The target is a type II toxin-antitoxin system RelE/ParE family toxin from the Chryseobacterium group.

Target sequence: MLYFKVMKIEITPEFQAKLKRQIIYISQDKPLAAKNLSKLIYSEIRKNGNMAFKHKISKFFRSDQIRELIVKGSSIIYEIVRSENKIVVFGFHKWEEELRE

Starting nanobody, numbered sequentially along its chain: EVQLVESGGGLVQAGDSLRLSCTASGRTSYTANRAWFRQAPGKEREFVSVINLSDDKTDYADSVRGRFSISADSAKNTVYLQMNSLKPEDTAVYYCAVDFDPVNPKKRRVPEYDHWGQGTQVTVSS

Modelled complex:
């Protein structure tokens, strides 16, 4: 019998606000791309309950329990909270592909 | 889940110095950038300074560069703003803010910050 410890997923209002702002910004020119990115990000977050320990430790925080999930040039930053068997998705950063004037 | 409490505001005269403190509680391990903003009566909230807590890099608004200094004491979860050579135009409510995104301290816009303190009044008389 396979035993899996599926972690609960908490998504913070801070993450949601940052993602929403980025999605609104993208949708001004590329509404389909914005919709698809939003769907993909939330889909990858939902999968993270099974794979939380496989993603890279964030170098920006002084904890080996804060990890980054990368989705299409965006970092989704979360903490593994073992004592509550959950992950807390709290941070979002969109990496710029190219600088333009 | 992050609470910020500012302190150290007051009434001073032009040329004086003042040090503001911002102490964080709650989910402080998520805090990547800590910033100071200020808002004068009838004006929009404007950026003053930011420190990135992972690499200690700082940035300042041009109007305060050379006069104000931001620093952090991670053991106390506290960030300071040392304000020197104060001018009447520095009169404002000063707000502390945090951002959970650790990248690039050039985040100067209000919507980029996740949590805010209640503010502390600084009044500089001539």
């Amino acid at each position: 019998m396979l035993y899996f410890k599926v972690m609960k997923i908490e998504i913070t209002p801070e993450f949601q606000a940052k993602l929403k702002r980025q999605i609104i910004y993208i949708s001004q020119d590329k509404p389909l791309a914005a919709k698809n990115l939003s769907k993909l990000i939330y889909s990858e977050i939902r999968k993270n309950g099974n794979m939380a320990f496989k993603h890279k430790i964030s170098k920006f925080f002084r904890s080996d329990q804060i990890r980054e999930l990368i989705v299409k040039g965006s970092s989704i930053i979360y903490e593994i909270v073992r004592s509550e068997n959950k992950i807390v998705v709290f941070g979002f950063h969109k990496w710029e592909e190219e600088l333009r004037e | 889940e992050v609470q910020l409490v500012e302190s150290g505001g007051g009434l001073v005269q032009a040329g004086d110095s003042l040090r503001l403190s911002c102490t964080a509680s709650g989910r402080t391990s998520y805090t990547a950038n800590r910033a100071w903003f200020r808002q004068a009566p009838g004006k929009e909230r404007e950026f003053v300074s930011v420190i990135n807590l992972s690499d200690d890099k700082t940035d300042y608004a041009d109007s305060v560069r050379g006069r104000f200094s931001i620093s952090a004491d991670s053991a106390k979860n506290t960030v300071y703003l040392q304000m020197n050579s104060l001018k009447p135009e520095d009169t404002a409510v000063y707000y502390c803010a945090v951002d959970f995104d650790p990248v690039n301290p050039k985040k100067r816009r209000v919507p980029e910050y996740d949590h805010w303190g209640q503010g502390t009044q600084v009044t500089v008389s001539s």

All structures and binding outcomes described here come from computation, not from measurement.

What happens when the nanobody receives Tyr30→Ile in CDR1 and Phe100→Arg in CDR3? Computed binding goes down sharply. In the parent, both rings rest against target Phe90, and Tyr30 also hydrogen-bonds to target Glu79. The mutant cannot be placed reliably on the toxin. Lost aromatic packing is a plausible cause, though neither substitution can be singled out.

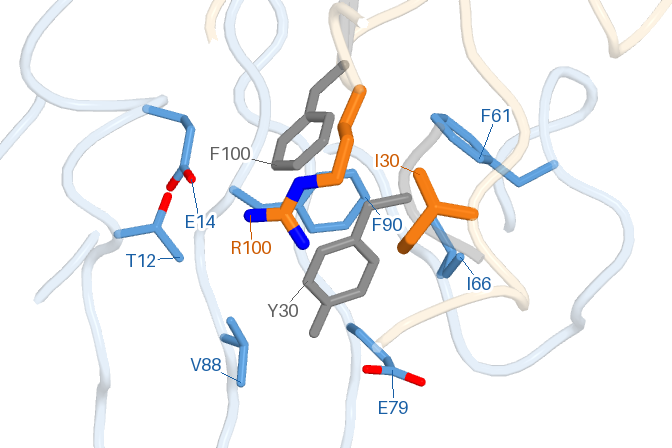
Tyr30→Ile and Phe100→Arg overlaid on the parent's pose, with old side chains gray, new ones orange, and target residues, including Glu14, Glu79 and Phe90, blue. The close-ups each come from a single predicted structure, whose polar contacts are dashed; the text follows the consensus of the predictions, so the two can differ.

How does CDR3 respond to Asp101→Thr with Val103→Ser? The mutant is a much poorer predicted binder. The parent's Asp101 hydrogen-bonds to target His93, while its Val103 lies against target Phe60, His93 and Trp95. Serine would offer those rings less nonpolar surface, but there is no dependable model of the mutant complex to confirm this.

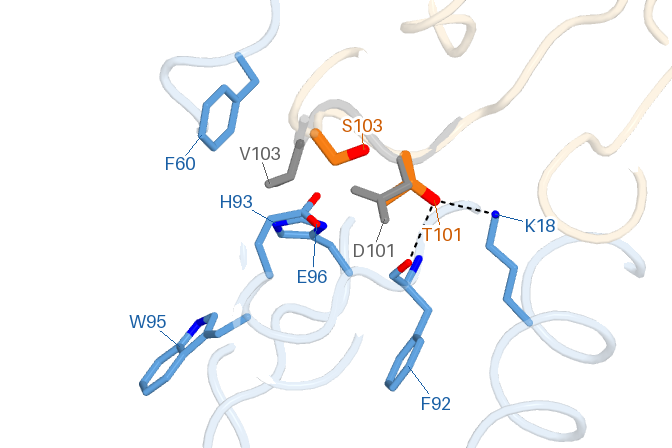
Asp101→Thr and Val103→Ser near target Lys18, Phe60, His93 and Trp95.

What does Ser54→Lys do in CDR2? It is expected to reduce affinity. The serine's backbone hydrogen bond to target Arg62 disappears, and lysine instead bonds to the backbone of target Lys59 and leans on Phe60. A long cationic side chain may be ill suited to a target loop that already carries positive charges.

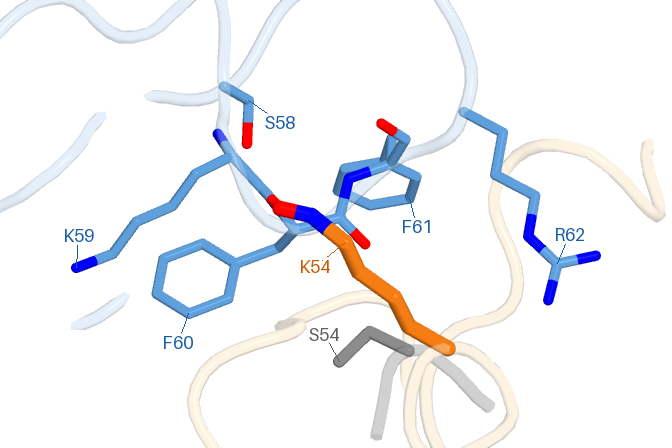
Ser54→Lys beside target Lys59, Phe60, Phe61 and Arg62.

How do Ser54→Ala, Phe100→Glu and Pro111→Ala fare together? They score far below the parent, with no trustworthy binding pose. Binder Ser54 and Pro111 use their backbones to bond to target Arg62 and Arg21, respectively, which alanine could in principle also do. Replacing a ring with a carboxylate beside target Glu14 looks more disruptive, but its effect is not isolated.

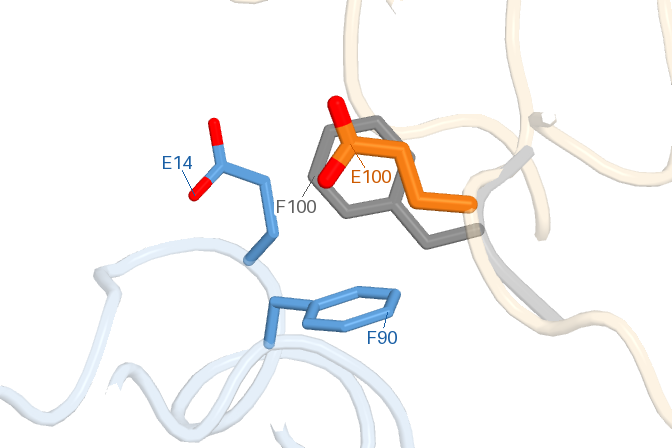
Phe100→Glu superimposed on the parent's pose, with target Glu14 and Phe90.

What if CDR3 takes Phe100→Tyr, Pro102→Val and His115→Asn? The combination is predicted to be strongly deleterious. In the parent, Pro102 sits among target Phe60, Phe61 and Ile77, while binder Phe100 and His115 both meet target Glu14. An added hydroxyl, a more flexible loop or the loss of histidine's hydrogen bond could each matter, and the mutant's placement is too uncertain to decide.

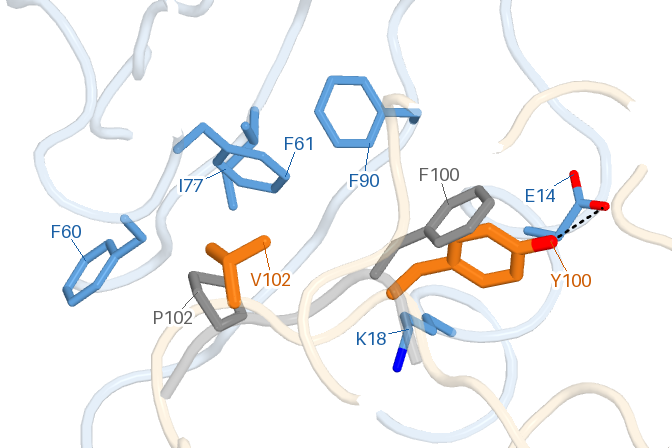
Phe100→Tyr and Pro102→Val among target Glu14, Phe60, Phe61, Ile77 and Phe90.

What comes of Thr31→Val in CDR1? The mutant is a better predicted binder and becomes the parent. Threonine has no lasting contact with the toxin, and valine, which swaps a hydroxyl for a methyl, only grazes target Phe61. The contacts do not really explain the gain.

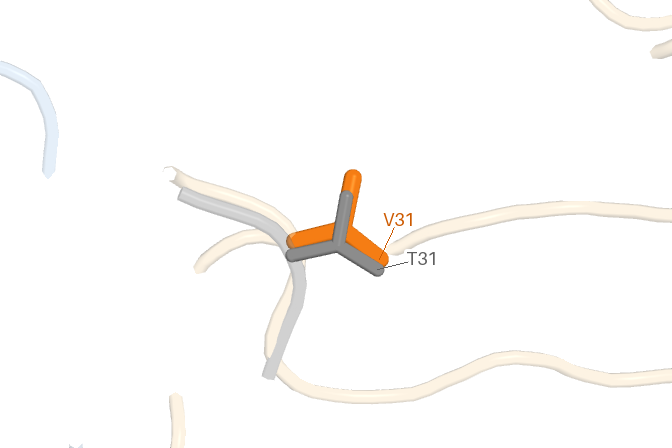
Thr31→Val, with no target residue near enough to be drawn.

Where do Ser29→Arg, Leu53→Ile and Asp101→Ser lead? Computed binding goes up, and all three are carried forward. In CDR1, Ser29 only brushes the toxin, whereas Arg29 lies along target Glu79 and forms a salt bridge with it. In CDR2, Ile53 loses leucine's faint contact with target Arg62. In CDR3, Ser101 trades aspartate's contacts with target Lys18 and His93 for a hydrogen bond to the backbone of target Phe92, and binder Val103 leaves target Trp95. The new polar interactions may outweigh the losses, but the credit belongs to the set.

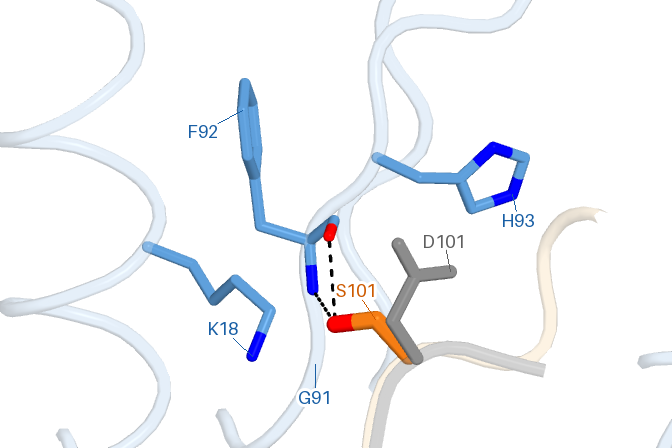
Asp101→Ser with target Lys18, Gly91, Phe92 and His93.

What is the effect of Arg29→Met, Tyr113→Lys and Asp114→Glu? They are expected to reduce affinity greatly, and no reliable complex emerges. Methionine cannot keep the salt bridge to target Glu79, and the longer glutamate may upset the one between binder Asp114 and target Lys18. The parent's Tyr113, also in CDR3, has no stable target contact to lose.

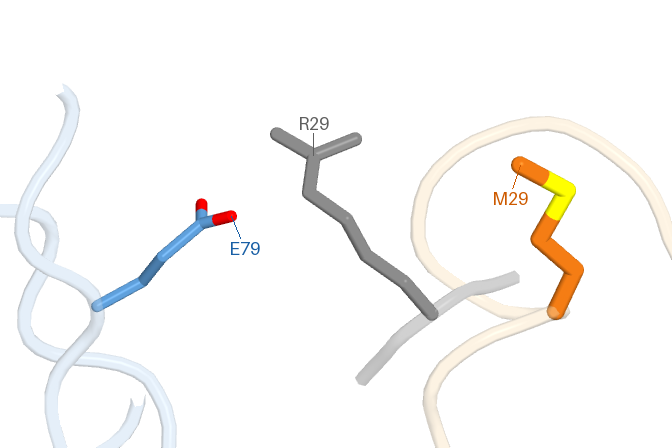
Arg29→Met overlaid on the parent's pose beside target Glu79.

How does a mutant with Arg29→Asn, Pro102→Val and Asp114→Arg compare? It scores far below the parent. Binder Asn29 makes a hydrogen bond to target Glu79 in place of the salt bridge. Binder Val102 still meets target Phe60 and Phe61 but misses Ile77 and His93. Binder Arg114 gives up the pairing with target Lys18 and brings positive charge near target Arg21. Any of these could contribute.

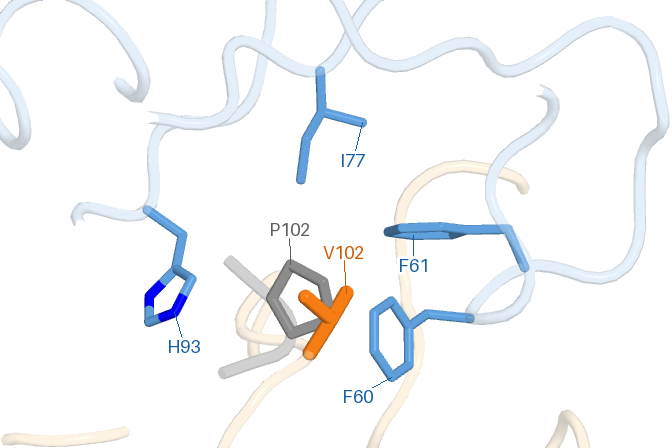
Pro102→Val with target Phe60, Phe61, Ile77 and His93.

What about Ser54→Met alone? Computed binding falls steeply. Like serine in this parent, methionine rests against target Phe60, and its backbone also bonds to target Arg62. These contacts do not account for the drop, although together with the lysine result it suggests that long side chains fit poorly here.

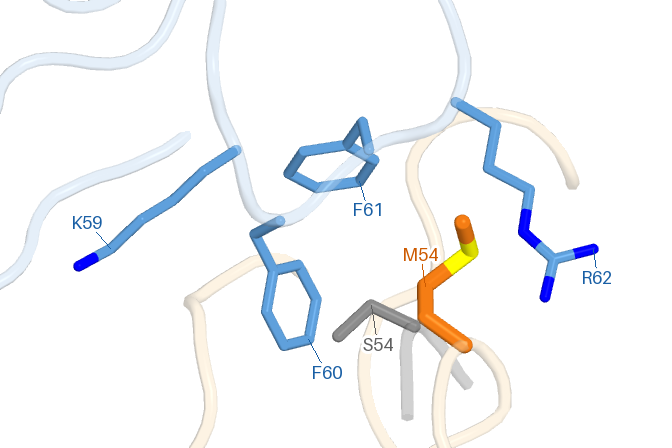
Ser54→Met next to target Lys59, Phe60, Phe61 and Arg62.

How does the nanobody take Tyr30→Asp? It becomes a far poorer predicted binder, with no well-defined pose. The parent's tyrosine covers target Val88 and Phe90 and hydrogen-bonds to Glu79. Aspartate removes the ring and would put negative charge near that glutamate, so lost packing and repulsion are both likely costs.

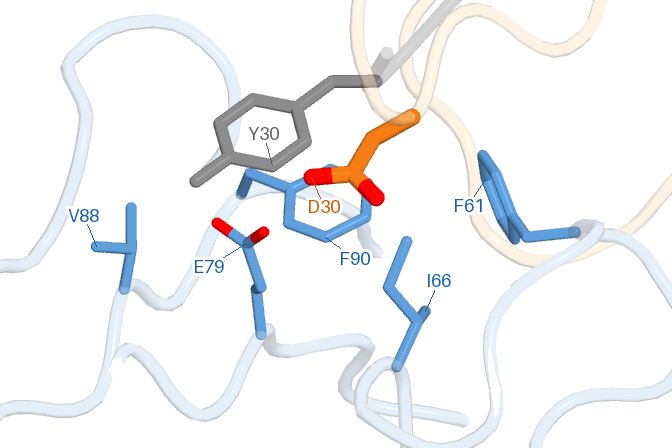
Tyr30→Asp superimposed on the parent's pose, with target Glu79, Val88 and Phe90.

What follows from Pro102→Leu with Arg109→Tyr? The pair is predicted to be highly deleterious. Leucine retains contact with target Phe60, Ile77 and His93 but loses Phe61, and neither side chain at binder position 109 engages the toxin steadily. Elsewhere, binder Val103 leaves target His93, while binder Ser101 and Pro111 pick up target Lys18 and Arg21. This mixed exchange hardly explains so large a drop; perhaps proline's rigidity helps shape CDR3.

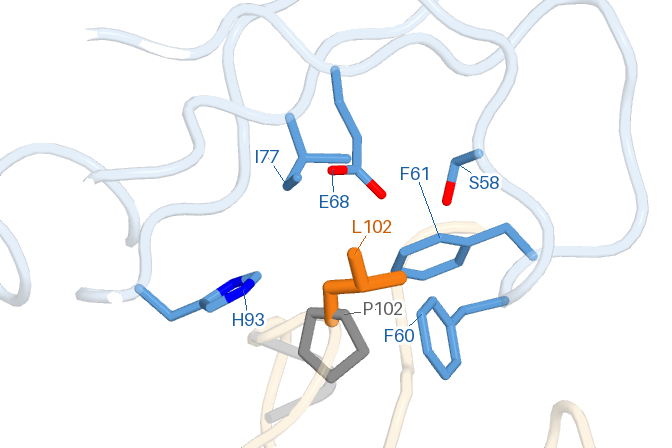
Pro102→Leu among target Phe60, Phe61, Ile77 and His93.

What do Asp99→Ser and Pro111→Asp do in CDR3? They are expected to enhance affinity, and this mutant becomes the parent. Binder Ser99 holds target Lys18 through a hydrogen bond instead of a salt bridge. Where proline only skimmed target Arg21, Asp111 settles against it and makes a hydrogen bond from its own backbone. Binder Pro102 loses target Phe61, and binder Val103 loses target His93. Moving a negative charge toward the arginine may help, though no salt bridge is modelled there and neither substitution is tested alone.

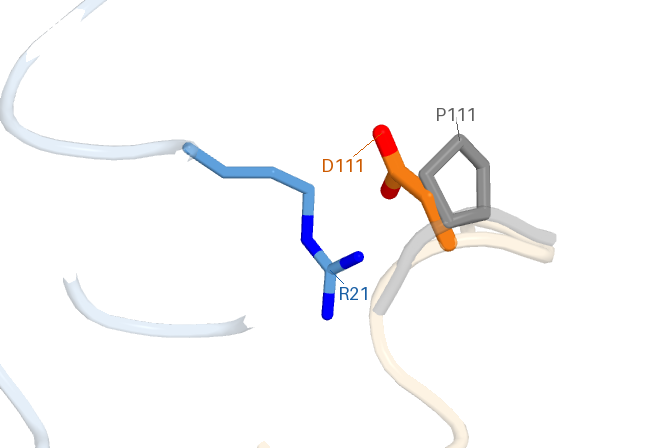
Pro111→Asp beside target Arg21.

How does Arg27→Tyr in CDR1 turn out? It scores below the parent. Arginine forms a salt bridge with target Glu10, despite lying near the positive Lys86. Tyrosine finds no steady partner, and the backbone bond from binder Glu1 to target Glu14 also goes. The salt bridge seems to be worth more than relief from the nearby like charge.

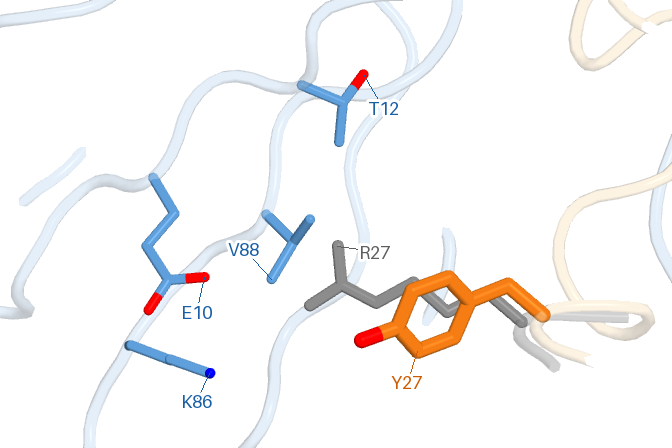
Arg27→Tyr with target Glu10, Thr12, Lys86 and Val88.

What if Arg27→Leu is paired with Ser54→Gln? Computed binding goes down a long way. Leucine forfeits the bridge to target Glu10, while glutamine adds contacts with target Phe61 and the backbone of Arg62. The nanobody also moves on the toxin. It gains contacts, including a salt bridge from its Asp114 to target Arg21, but its Phe100 and Arg29 stop packing against target Phe90 and Glu79, respectively. The new contacts apparently fail to compensate.

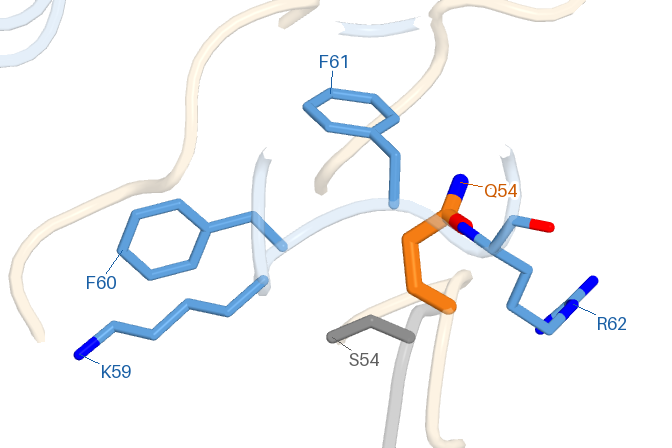
Ser54→Gln near target Lys59, Phe60, Phe61 and Arg62.

And what of Arg27→Leu with Phe100→Gly? This mutant is a much poorer predicted binder, and its position on the toxin is unresolved. Leucine has no charge to pair with target Glu10, and glycine has no side chain to cover target Glu14 and Phe90. Both losses may contribute.

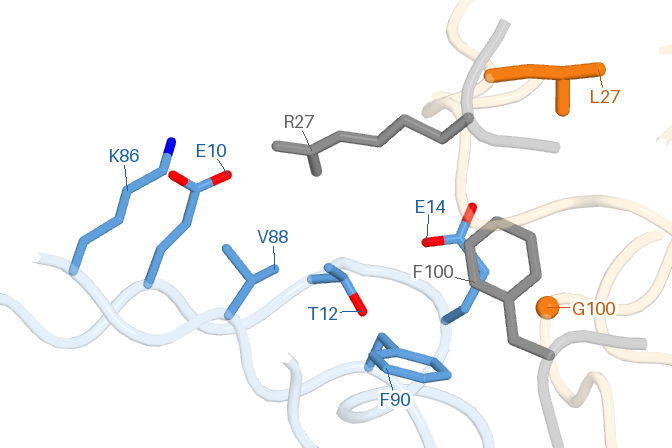
Phe100→Gly and Arg27→Leu with target Glu10, Glu14, Lys86 and Phe90.

What results from Arg27→Phe with Ser54→Asn? The pair is expected to reduce affinity markedly. Asparagine keeps serine's contacts, reaches target Phe61 and bonds to the backbone of target Phe60. Phenylalanine, however, makes no lasting contact in place of the bridge to target Glu10, and binder Glu1 lets go of target Glu14. Again, extra contacts from CDR2 do not rescue a mutant lacking Arg27.

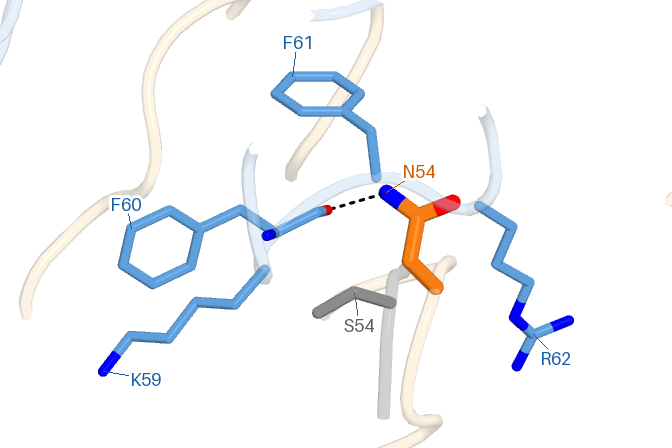
Ser54→Asn alongside target Lys59, Phe60, Phe61 and Arg62.

The best design overall carries Ser29→Arg, Thr31→Val, Leu53→Ile, Asp99→Ser, Asp101→Ser and Pro111→Asp. It is a far better predicted binder than the starting nanobody, and its interface is modelled with confidence.

Final sequence: EVQLVESGGGLVQAGDSLRLSCTASGRTRYVANRAWFRQAPGKEREFVSVINISDDKTDYADSVRGRFSISADSAKNTVYLQMNSLKPEDTAVYYCAVSFSPVNPKKRRVDEYDHWGQGTQVTVSS

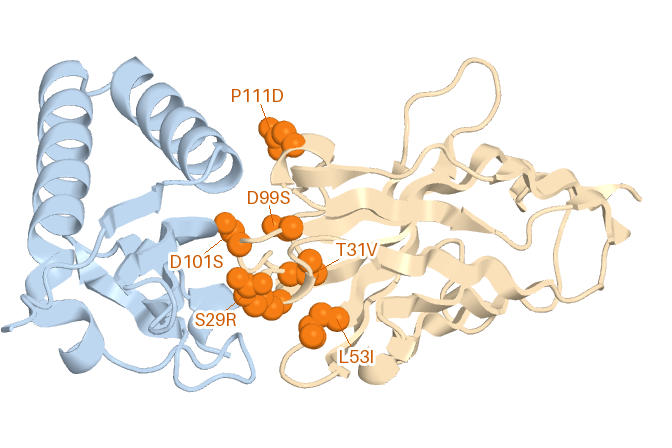
The whole final complex, with the target pale blue, the binder pale orange, and side chains that differ from the start as orange spheres.

Against this toxin, the predictions favor a nonpolar center surrounded by complementary charges. At the center, binder Tyr30 and Phe100 lay aromatic rings against target Phe90, and binder Pro102 fits among target Phe60, Ile77 and His93. The evidence is most direct for Tyr30, since the other two change only alongside further substitutions.

Around that center, the predictions favor arginines at binder positions 27 and 29, facing target Glu10 and Glu79, and aspartates at binder positions 111 and 114, facing target Arg21 and Lys18. Small polar serines at binder positions 99 and 101 supply hydrogen bonds, as does binder His115 to target Glu14. Valine is preferred to threonine at binder position 31 despite minimal contact, and binder position 54 does best as a small serine beside target Phe60 and Arg62.

The predictions disfavor stripping out the central rings or putting charges in their place, giving up the salt bridges of CDR1, and enlarging binder residue 54, even when the larger side chain appears to make more contacts.